# Reading the interface between a minibinder and a nucleotidyltransferase

The target is a polymerase beta nucleotidyltransferase domain-containing protein from unclassified Candidatus Stahlbacteria; the sequence may represent a single domain. The site spans a helix, a strand and neighboring loops, mixing aromatic, aliphatic and charged side chains.

Target sequence: MKELDKIKREIIETSQSYKPREIWLFGSLLEDFDKARDIDIGISGVDKDFFRLAGRLIGVLKKYGKKVDVIPLDWLWEKEVFMKEVRKGIRLYG

Starting minibinder, 93 residues: MDYKKIRKKLSKSTDPEELYDKVKKILEERKDLSPEAKRIILKAIRIFGSYADEDGVTLSEVISQAANFLTRIISLSSSGDKISRLKRYVEDQ

Backbone model:
């Protein structure tokens, strides 16, 4: 899956300067790349600049023709059911 | 209210201010949210919209992200006060 590897690299490269604690890639993209309509990214540790990072990720990744969903894990970490979905994915950083 | 219903309500927006007005109306319909929670959620979406424009994100993409965020955070708020971290973030802006 050559495009998936590029997406992983671009997520990490775009996010590094914001010094995130963790970055997760999850959801249907990992199950069936070709059919998936979303790129679901979870990020922790970027409180103040989160929305700026989210905008940059959307801008960088829109070329893949999929909806980019950047999720602030710090604000959702107490929701056990949702975090199980995230943890089924791949930890790209941290 | 699910993502499809929220996305549909936001989809006719022609500019960011119209989008924010529709978000406000959706939040006003929620009796399970305190006035402070509604204000905080709306402000978070406004902050996202302001940064997204700088990075070439289209209004359609902002609408989709706003709908997704509303779907998730409304669900969390119904489970109790799970927005304290979001409140702290918004107040630091």
């Amino acid at each position: 899956m050559k495009e998936l590897d590029k997406i992983k690299r671009e997520i990490i490269e775009t996010s590094q300067s914001y010094k995130p604690r963790e970055i997760w890639l999850f959801g249907s993209l990992l199950e069936d790349f070709d059919k998936a309509r979303d790129i679901d990214i979870g990020i922790s540790g970027v409180d103040k600049d989160f929305f700026r990072l989210a905008g940059r990720l959307i801008g960088v990744l829109k070329k893949y023709g999929k909806k980019v969903d950047v999720i602030p894990l710090d604000w959702l970490w107490e929701k056990e059911v949702f975090m199980k979905e995230v943890r089924k994915g791949i930890r790209l950083y941290g | 209210m699910d993502y499809k219903k929220i996305r549909k309500k936001l989809s006719k927006s022609t500019d960011p201010e119209e989008l924010y007005d529709k978000v406000k109306k959706i939040l006003e319909e929620r009796k399970d949210l305190s006035p402070e929670a509604k204000r905080i959620i709306l402000k978070a979406i406004r902050i996202f919209g302001s940064y997204a424009d700088e990075d070439g994100v289209t209004l359609s993409e902002v609408i989709s992200q706003a709908a997704n965020f509303l779907t998730r955070i409304i669900s969390l708020s119904s489970s109790g006060d799970k927005i304290s971290r979001l409140k702290r973030y918004v107040e630091d802006q």

All structures and outcomes here are computed, not measured. Each variant makes replacements in the template, the best binder so far, and is compared with it.

## Q65N

Q: What happens when Gln65 in binder helix 4 shortens to asparagine?

A: The variant is predicted to bind worse. Glutamine hydrogen-bonds to the backbone of target Val70. The new complex cannot be modelled reliably, so the fate of that bond is unknown.

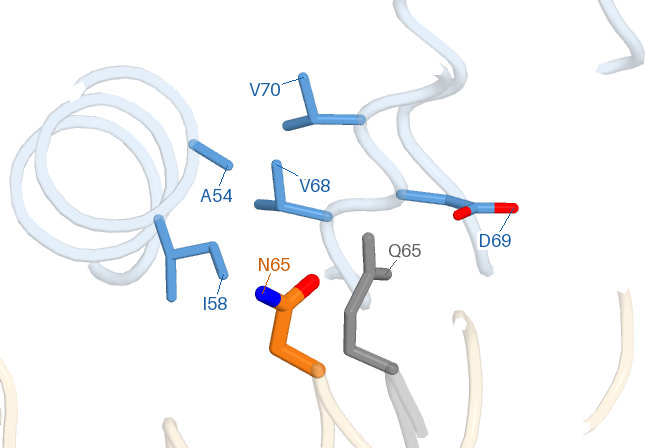
Q65N near target Val68, Asp69 and Val70, with the old side chain gray, the new one orange and target residues blue. Only one of the repeated predictions is pictured each time, with dashes for its possible hydrogen bonds; the text follows the consensus of the predictions, so the two can differ.

## E54W

Q: How does tryptophan fare in place of Glu54 in binder helix 3?

A: It is predicted to diminish binding. Tryptophan cannot reproduce glutamate's salt bridge to target Arg52, a possible cause, although the variant's placement is uncertain.

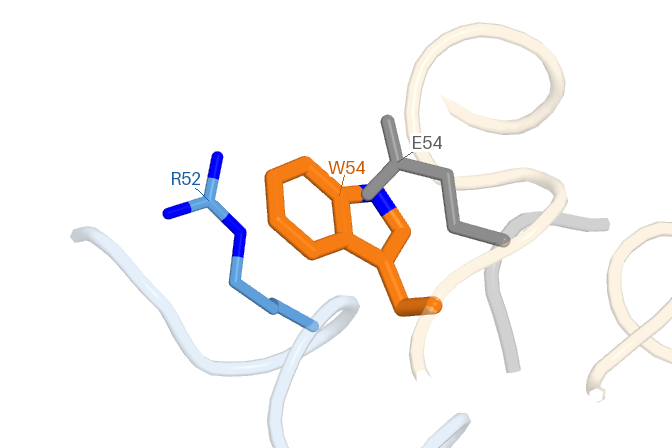
E54W beside target Arg52.

## I47Y/V57A/Q93W

Q: What follows from tyrosine in helix 3, with alanine and tryptophan in the binder's loops?

A: Predicted binding is worse. In the template, Ile47 touches target Phe51, Val57 meets target Gly55 and Ile58, and Gln93 hydrogen-bonds to the backbone of target Lys48. No dependable arrangement emerges for the variant, and no replacement can be singled out.

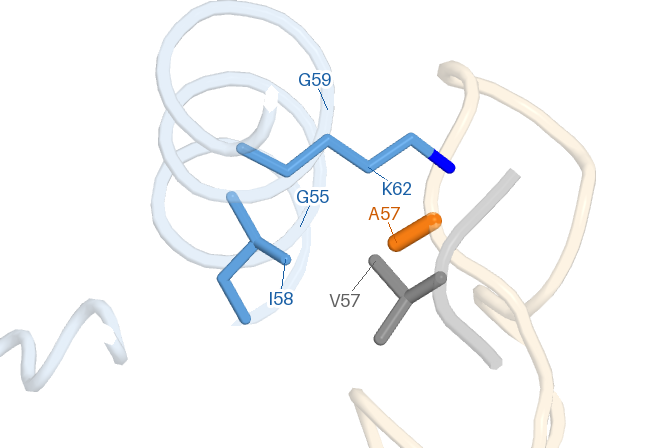
V57A near target Gly55 and Ile58.

## D55N/E61Q/L86F

Q: What if acids in helices 3 and 4 become amides, while helix 5 takes a phenylalanine?

A: The combination is predicted to boost binding and becomes the template. Binder Asn55 stays against target Gly55 and Arg56, Gln61 reaches target Lys67 as well as Ile58, and Phe86 inherits leucine's contact with target Trp75. At target Arg52, binder Tyr51 gains a hydrogen bond while Glu54 loses its salt bridge. Neutral amides and aromatic packing may help, but their contributions cannot be separated here.

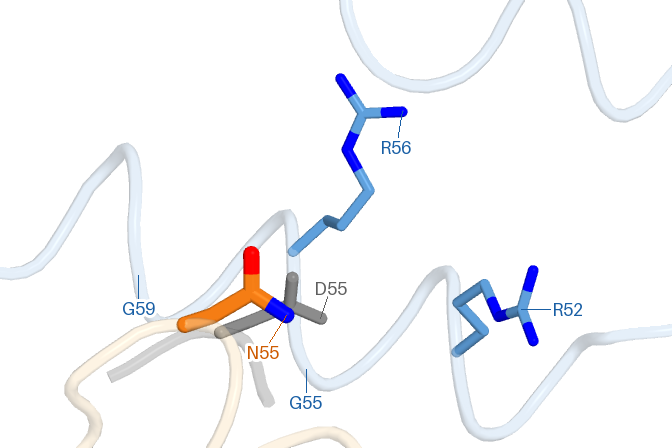
D55N near target Gly55 and Arg56.

## Y51F

Q: What does removing the hydroxyl from Tyr51 in binder helix 3 do?

A: The variant is predicted to bind better and is carried forward. The ring still lies against target Phe51 and Arg52. Its hydrogen bond to that arginine disappears, while binder Glu54 regains its salt bridge, suggesting that the ring matters more than the hydroxyl.

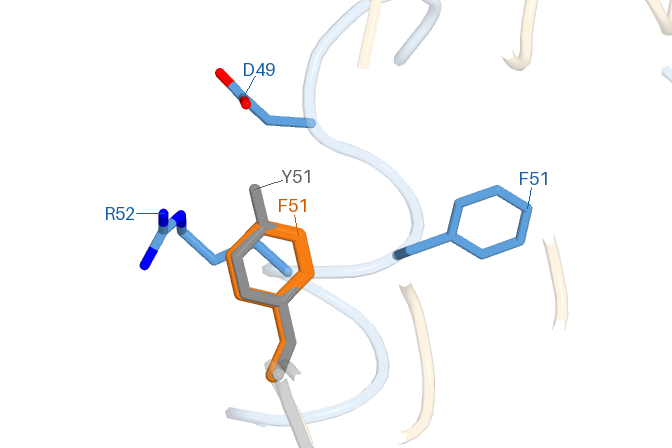
Y51F beside target Phe51 and Arg52.

## N55D

Q: What happens if Asn55 in binder helix 3 returns to aspartate?

A: This reversal is predicted to diminish binding. Aspartate keeps contact with target Gly55 and Arg56, even adding a hydrogen bond to the latter's backbone, but binder Phe69 parts from target Trp75. The comparison isolates a preference for asparagine that the local contacts do not explain.

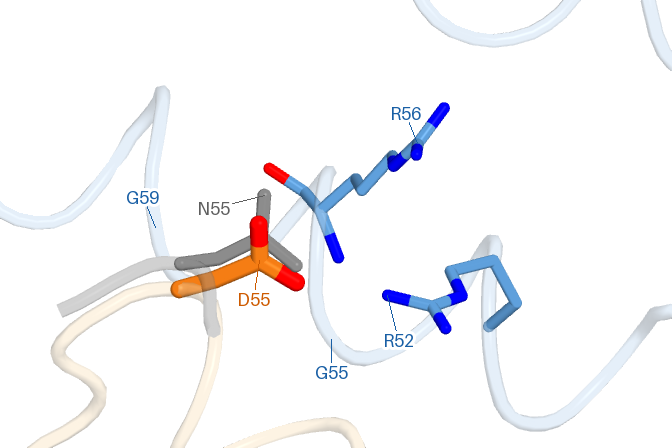
N55D near target Gly55 and Arg56.

## E54D

Q: How does a shorter acid fare at position 54 in binder helix 3?

A: Predicted binding is far worse. Glutamate forms a salt bridge with target Arg52, whereas aspartate finds no stable partner. Insufficient reach is plausible, though probably not the whole explanation, since an earlier template lacks that bridge too.

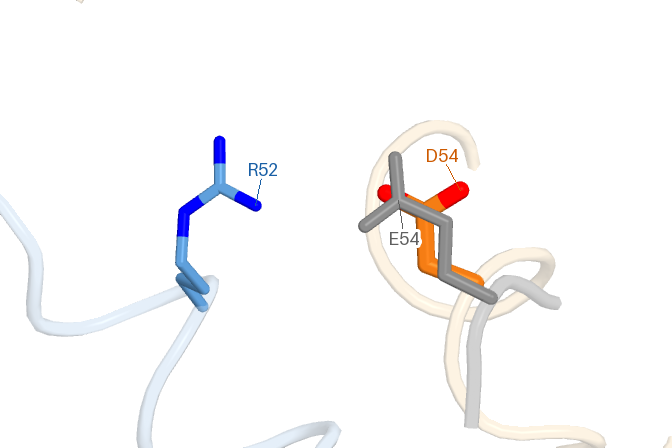
E54D beside target Arg52.

## F69Y

Q: What does adding a hydroxyl to Phe69 in binder helix 4 do?

A: It is predicted to boost binding, and Tyr69 enters the template. The ring leaves target Trp75 but stays against target Phe50 and Phe51, and a hydrogen bond forms to the backbone of target Val70. Tyrosine seems suited to a spot where an aromatic patch borders available strand backbone.

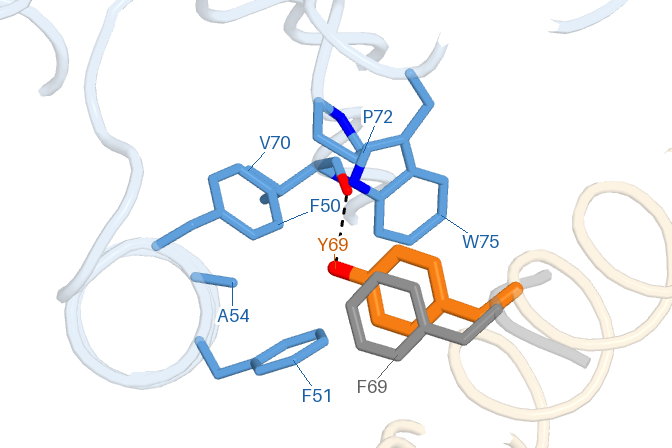
F69Y among target Phe50, Phe51, Val70 and Trp75.

## F51L/R85E

Q: What comes of leucine in helix 3 together with a charge reversal in helix 5?

A: The pair is predicted to bind far worse. Binder Leu51 retains the ring's partners, target Phe51 and Arg52. Binder Arg85 has no consistent contact, and Glu85 only grazes target Trp75. Binder Gln61 and Tyr69 lose hydrogen bonds to the target backbone, which may contribute, but neither replacement is tested alone.

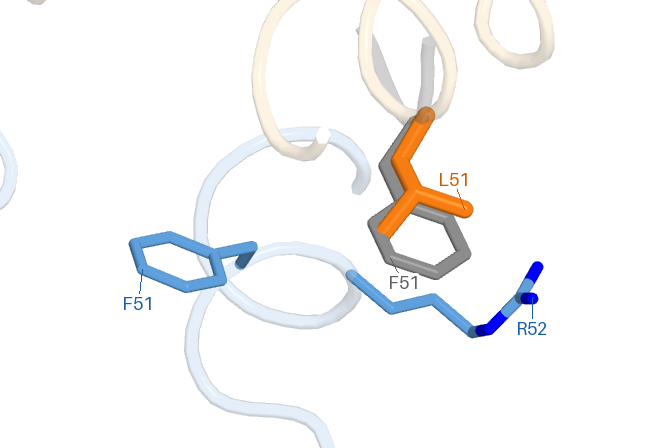
F51L beside target Phe51 and Arg52.

## Y69W

Q: How does a larger aromatic fare at position 69 in binder helix 4?

A: Tryptophan is predicted to diminish binding sharply. It keeps tyrosine's contacts and adds target Ala54 and Pro72. However, binder Gln61 loses a hydrogen bond to the backbone of target Lys66, and binder Arg72 leaves target Trp77. The extra bulk may unsettle the surrounding fit.

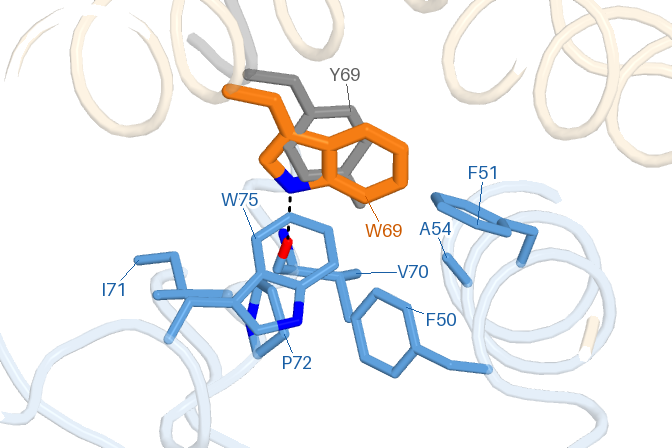
Y69W among target Phe50, Phe51, Ala54, Val70 and Pro72.

## Y89F

Q: What if Tyr89 in binder helix 5 becomes phenylalanine?

A: This variant is predicted to bind better and becomes the template. The ring remains against target Phe50 and Phe51 and trades target Asp47 for Trp75. Without a hydroxyl needing water or a polar partner, it may settle more easily among these aromatics.

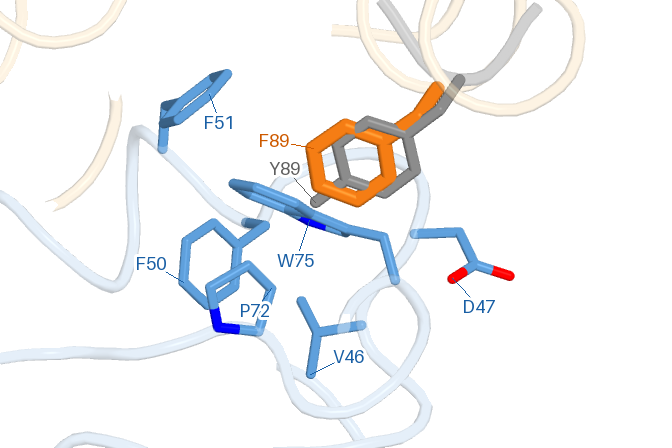
Y89F among target Asp47, Phe50, Phe51 and Trp75.

## A44V/I47L

Q: What follows from reshaping two aliphatic side chains in helix 3?

A: Predicted binding is much worse. Binder Ala44 and Ile47 both touch target Phe51; afterward Val44 does, but Leu47 has no lasting contact. Size and branching appear to matter around this ring, though either replacement could be responsible.

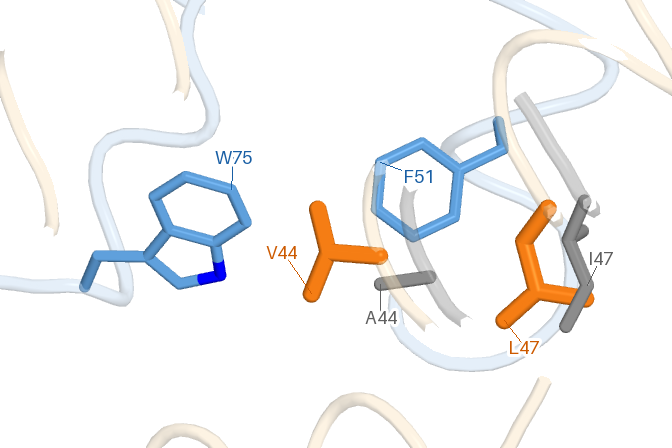
A44V/I47L with target Phe51 and Trp75.

## Q93N

Q: What happens when the binder's terminal Gln93 shortens to asparagine?

A: The variant is predicted to bind far worse. Hydrogen bonds to the backbone of target Phe50 and Phe51 persist, while another shifts from target Asp47 to Asp49. Glutamine's reach may matter, but such similar contacts do not explain so large an effect.

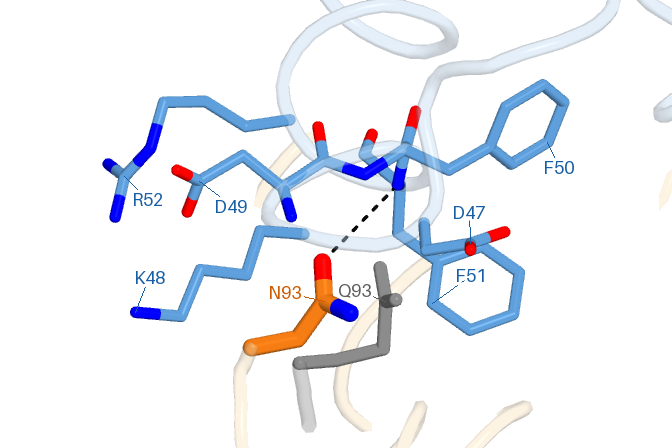
Q93N near target Asp47, Asp49, Phe50 and Phe51.

## Q61E

Q: What if Gln61 in binder helix 4 returns to glutamate?

A: The acid is predicted to diminish binding. Glutamine rests against target Ile58 and hydrogen-bonds to the backbone of target Lys66 and Val68; glutamate touches only target Lys62. An amide can donate hydrogen bonds to backbone carbonyls and a carboxylate cannot, which likely explains the preference.

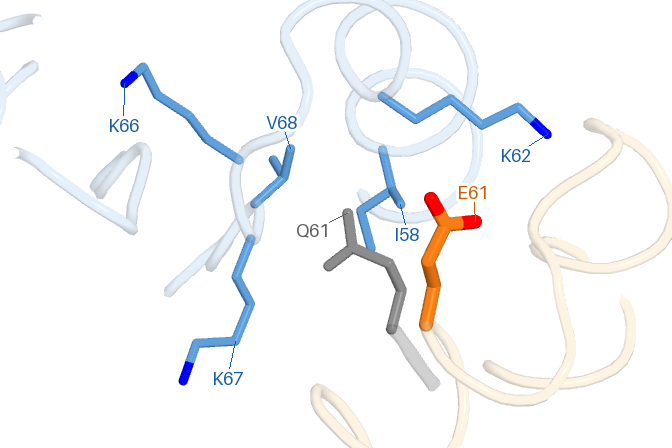
Q61E near target Ile58, Lys62, Lys66 and Val68.

## I47S/L76I

Q: How do serine in helix 3 and isoleucine in helix 4 fare together?

A: They are predicted to diminish binding. Binder Ser47 only brushes target Phe51, which Ile47 contacts properly. Binder Leu76 skims target Trp75, whereas Ile76 sits against target Trp77. Lost hydrophobic contact at position 47 may outweigh that gain, but the effects are not separated.

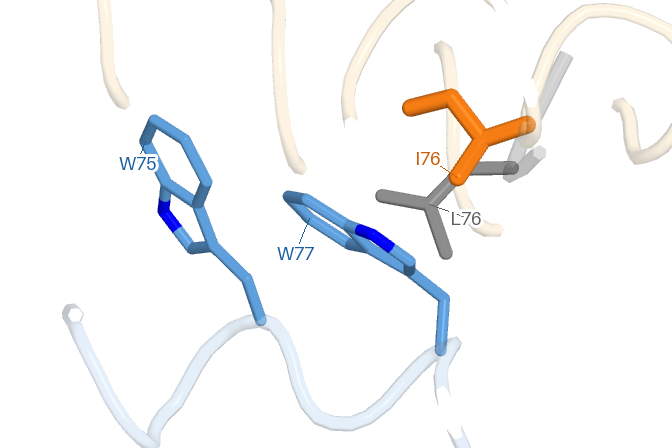
L76I beside target Trp75 and Trp77.

## F51L/A52F

Q: What if phenylalanine moves one position along helix 3, leaving leucine behind?

A: The variant is predicted to bind much worse. Binder Leu51 still meets target Phe51 and Arg52, but binder Phe52 finds no steady partner where alanine grazes target Gly55. Both variants containing F51L fare badly, suggesting, without proving, a preference for a ring at binder position 51.

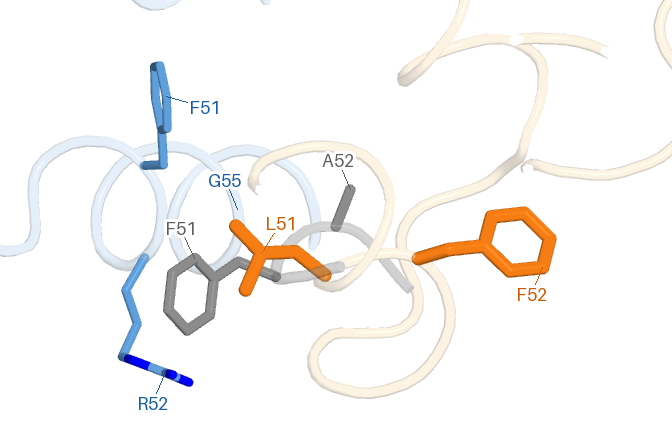
F51L/A52F near target Phe51, Arg52 and Gly55.

## F48M

Q: How does methionine compare with Phe48 in binder helix 3?

A: It is predicted to diminish binding greatly. Phenylalanine spans target Phe51, Ala54 and Ile58, while methionine misses Ile58. A broad, rigid ring probably covers this helix face better than a flexible chain.

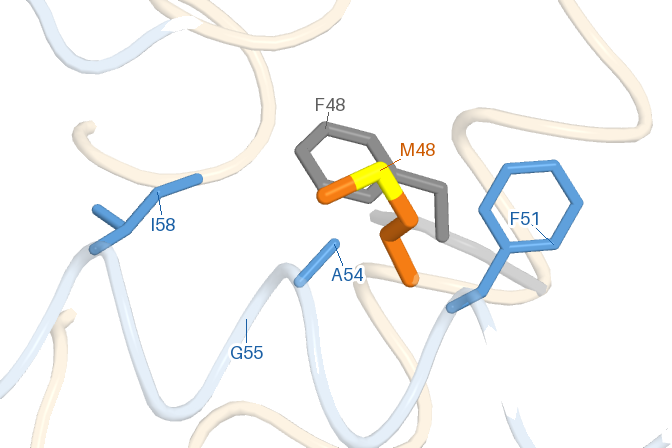
F48M against target Phe51, Ala54 and Ile58.

## Q65N/R72I

Q: What happens when the shorter amide at position 65 accompanies isoleucine at 72, both in binder helix 4?

A: Together they are predicted to boost binding, and both are kept. Binder Asn65 preserves glutamine's hydrogen bond to the backbone of target Val70 and adds another to that of Val68. Binder Arg72 touches target Leu76 and Phe82, whereas Ile72 nestles against target Pro72, Trp75 and Leu76, a largely nonpolar patch. Since Q65N alone is unfavorable in the starting design, either isoleucine compensates or the altered surroundings suit asparagine.

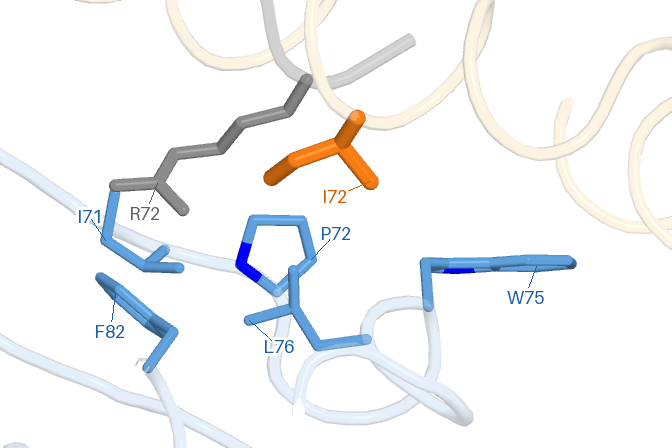
R72I among target Pro72, Trp75, Leu76 and Phe82.

## F51D/S64D/Q93N

Q: What comes of aspartates in helices 3 and 4, plus a terminal asparagine?

A: Predicted binding is worse. Binder Asp51 gains a salt bridge and a backbone hydrogen bond with target Arg52. However, binder Asp64 loses serine's hydrogen bond to target Asp69, perhaps through repulsion, and binder Asn93 gives up glutamine's backbone bonds, merely brushing target Lys48. These losses may outweigh the new charge pair.

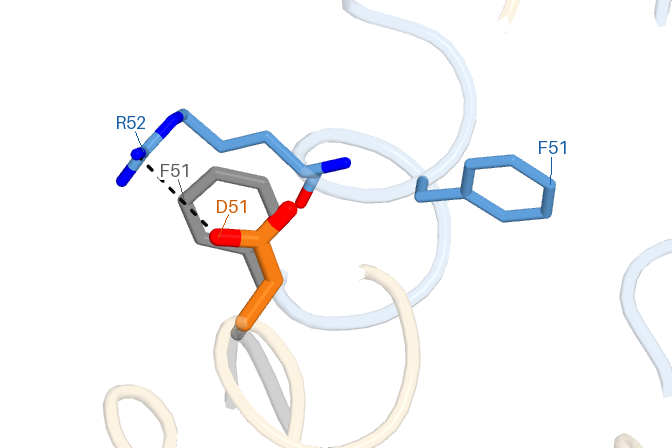
F51D beside target Phe51 and Arg52.

## What this target wants

The best design is the Q65N/R72I variant, carrying Y51F/D55N/E61Q/Q65N/F69Y/R72I/L86F/Y89F in all. Its interface is confidently modelled, and it is predicted to bind far better than the start.

Final sequence: MDYKKIRKKLSKSTDPEELYDKVKKILEERKDLSPEAKRIILKAIRIFGSFADENGVTLSQVISNAANYLTIIISLSSSGDKISRFKRFVEDQ

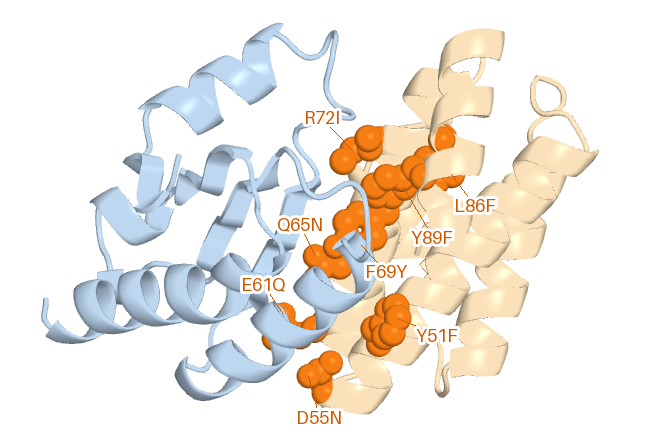
The whole final complex, with the target pale blue, the binder pale orange and side chains that differ from the start as orange spheres.

The predictions favor closely fitted hydrophobic cover for target Phe50, Phe51, Ile58 and Trp75. The binder supplies it through phenylalanines at 48, 51 and 89, alongside small Ala44 and branched Ile47. Binder Ile72 and Phe86 extend that cover, though their support comes only from combined replacements.

Around this core, the predictions favor neutral hydrogen-bond partners for the target backbone: binder Gln61, Tyr69 and Gln93, with Asn65 supported only in its final setting. They also prefer asparagine to aspartate at binder position 55, and glutamate to aspartate or tryptophan at 54.

They disfavor an acid at binder position 61, tryptophan at 69, methionine at 48 and a shorter amide at 93. Across this site, an added contact is no guarantee of better predicted binding, so each replacement is best judged by the whole interface.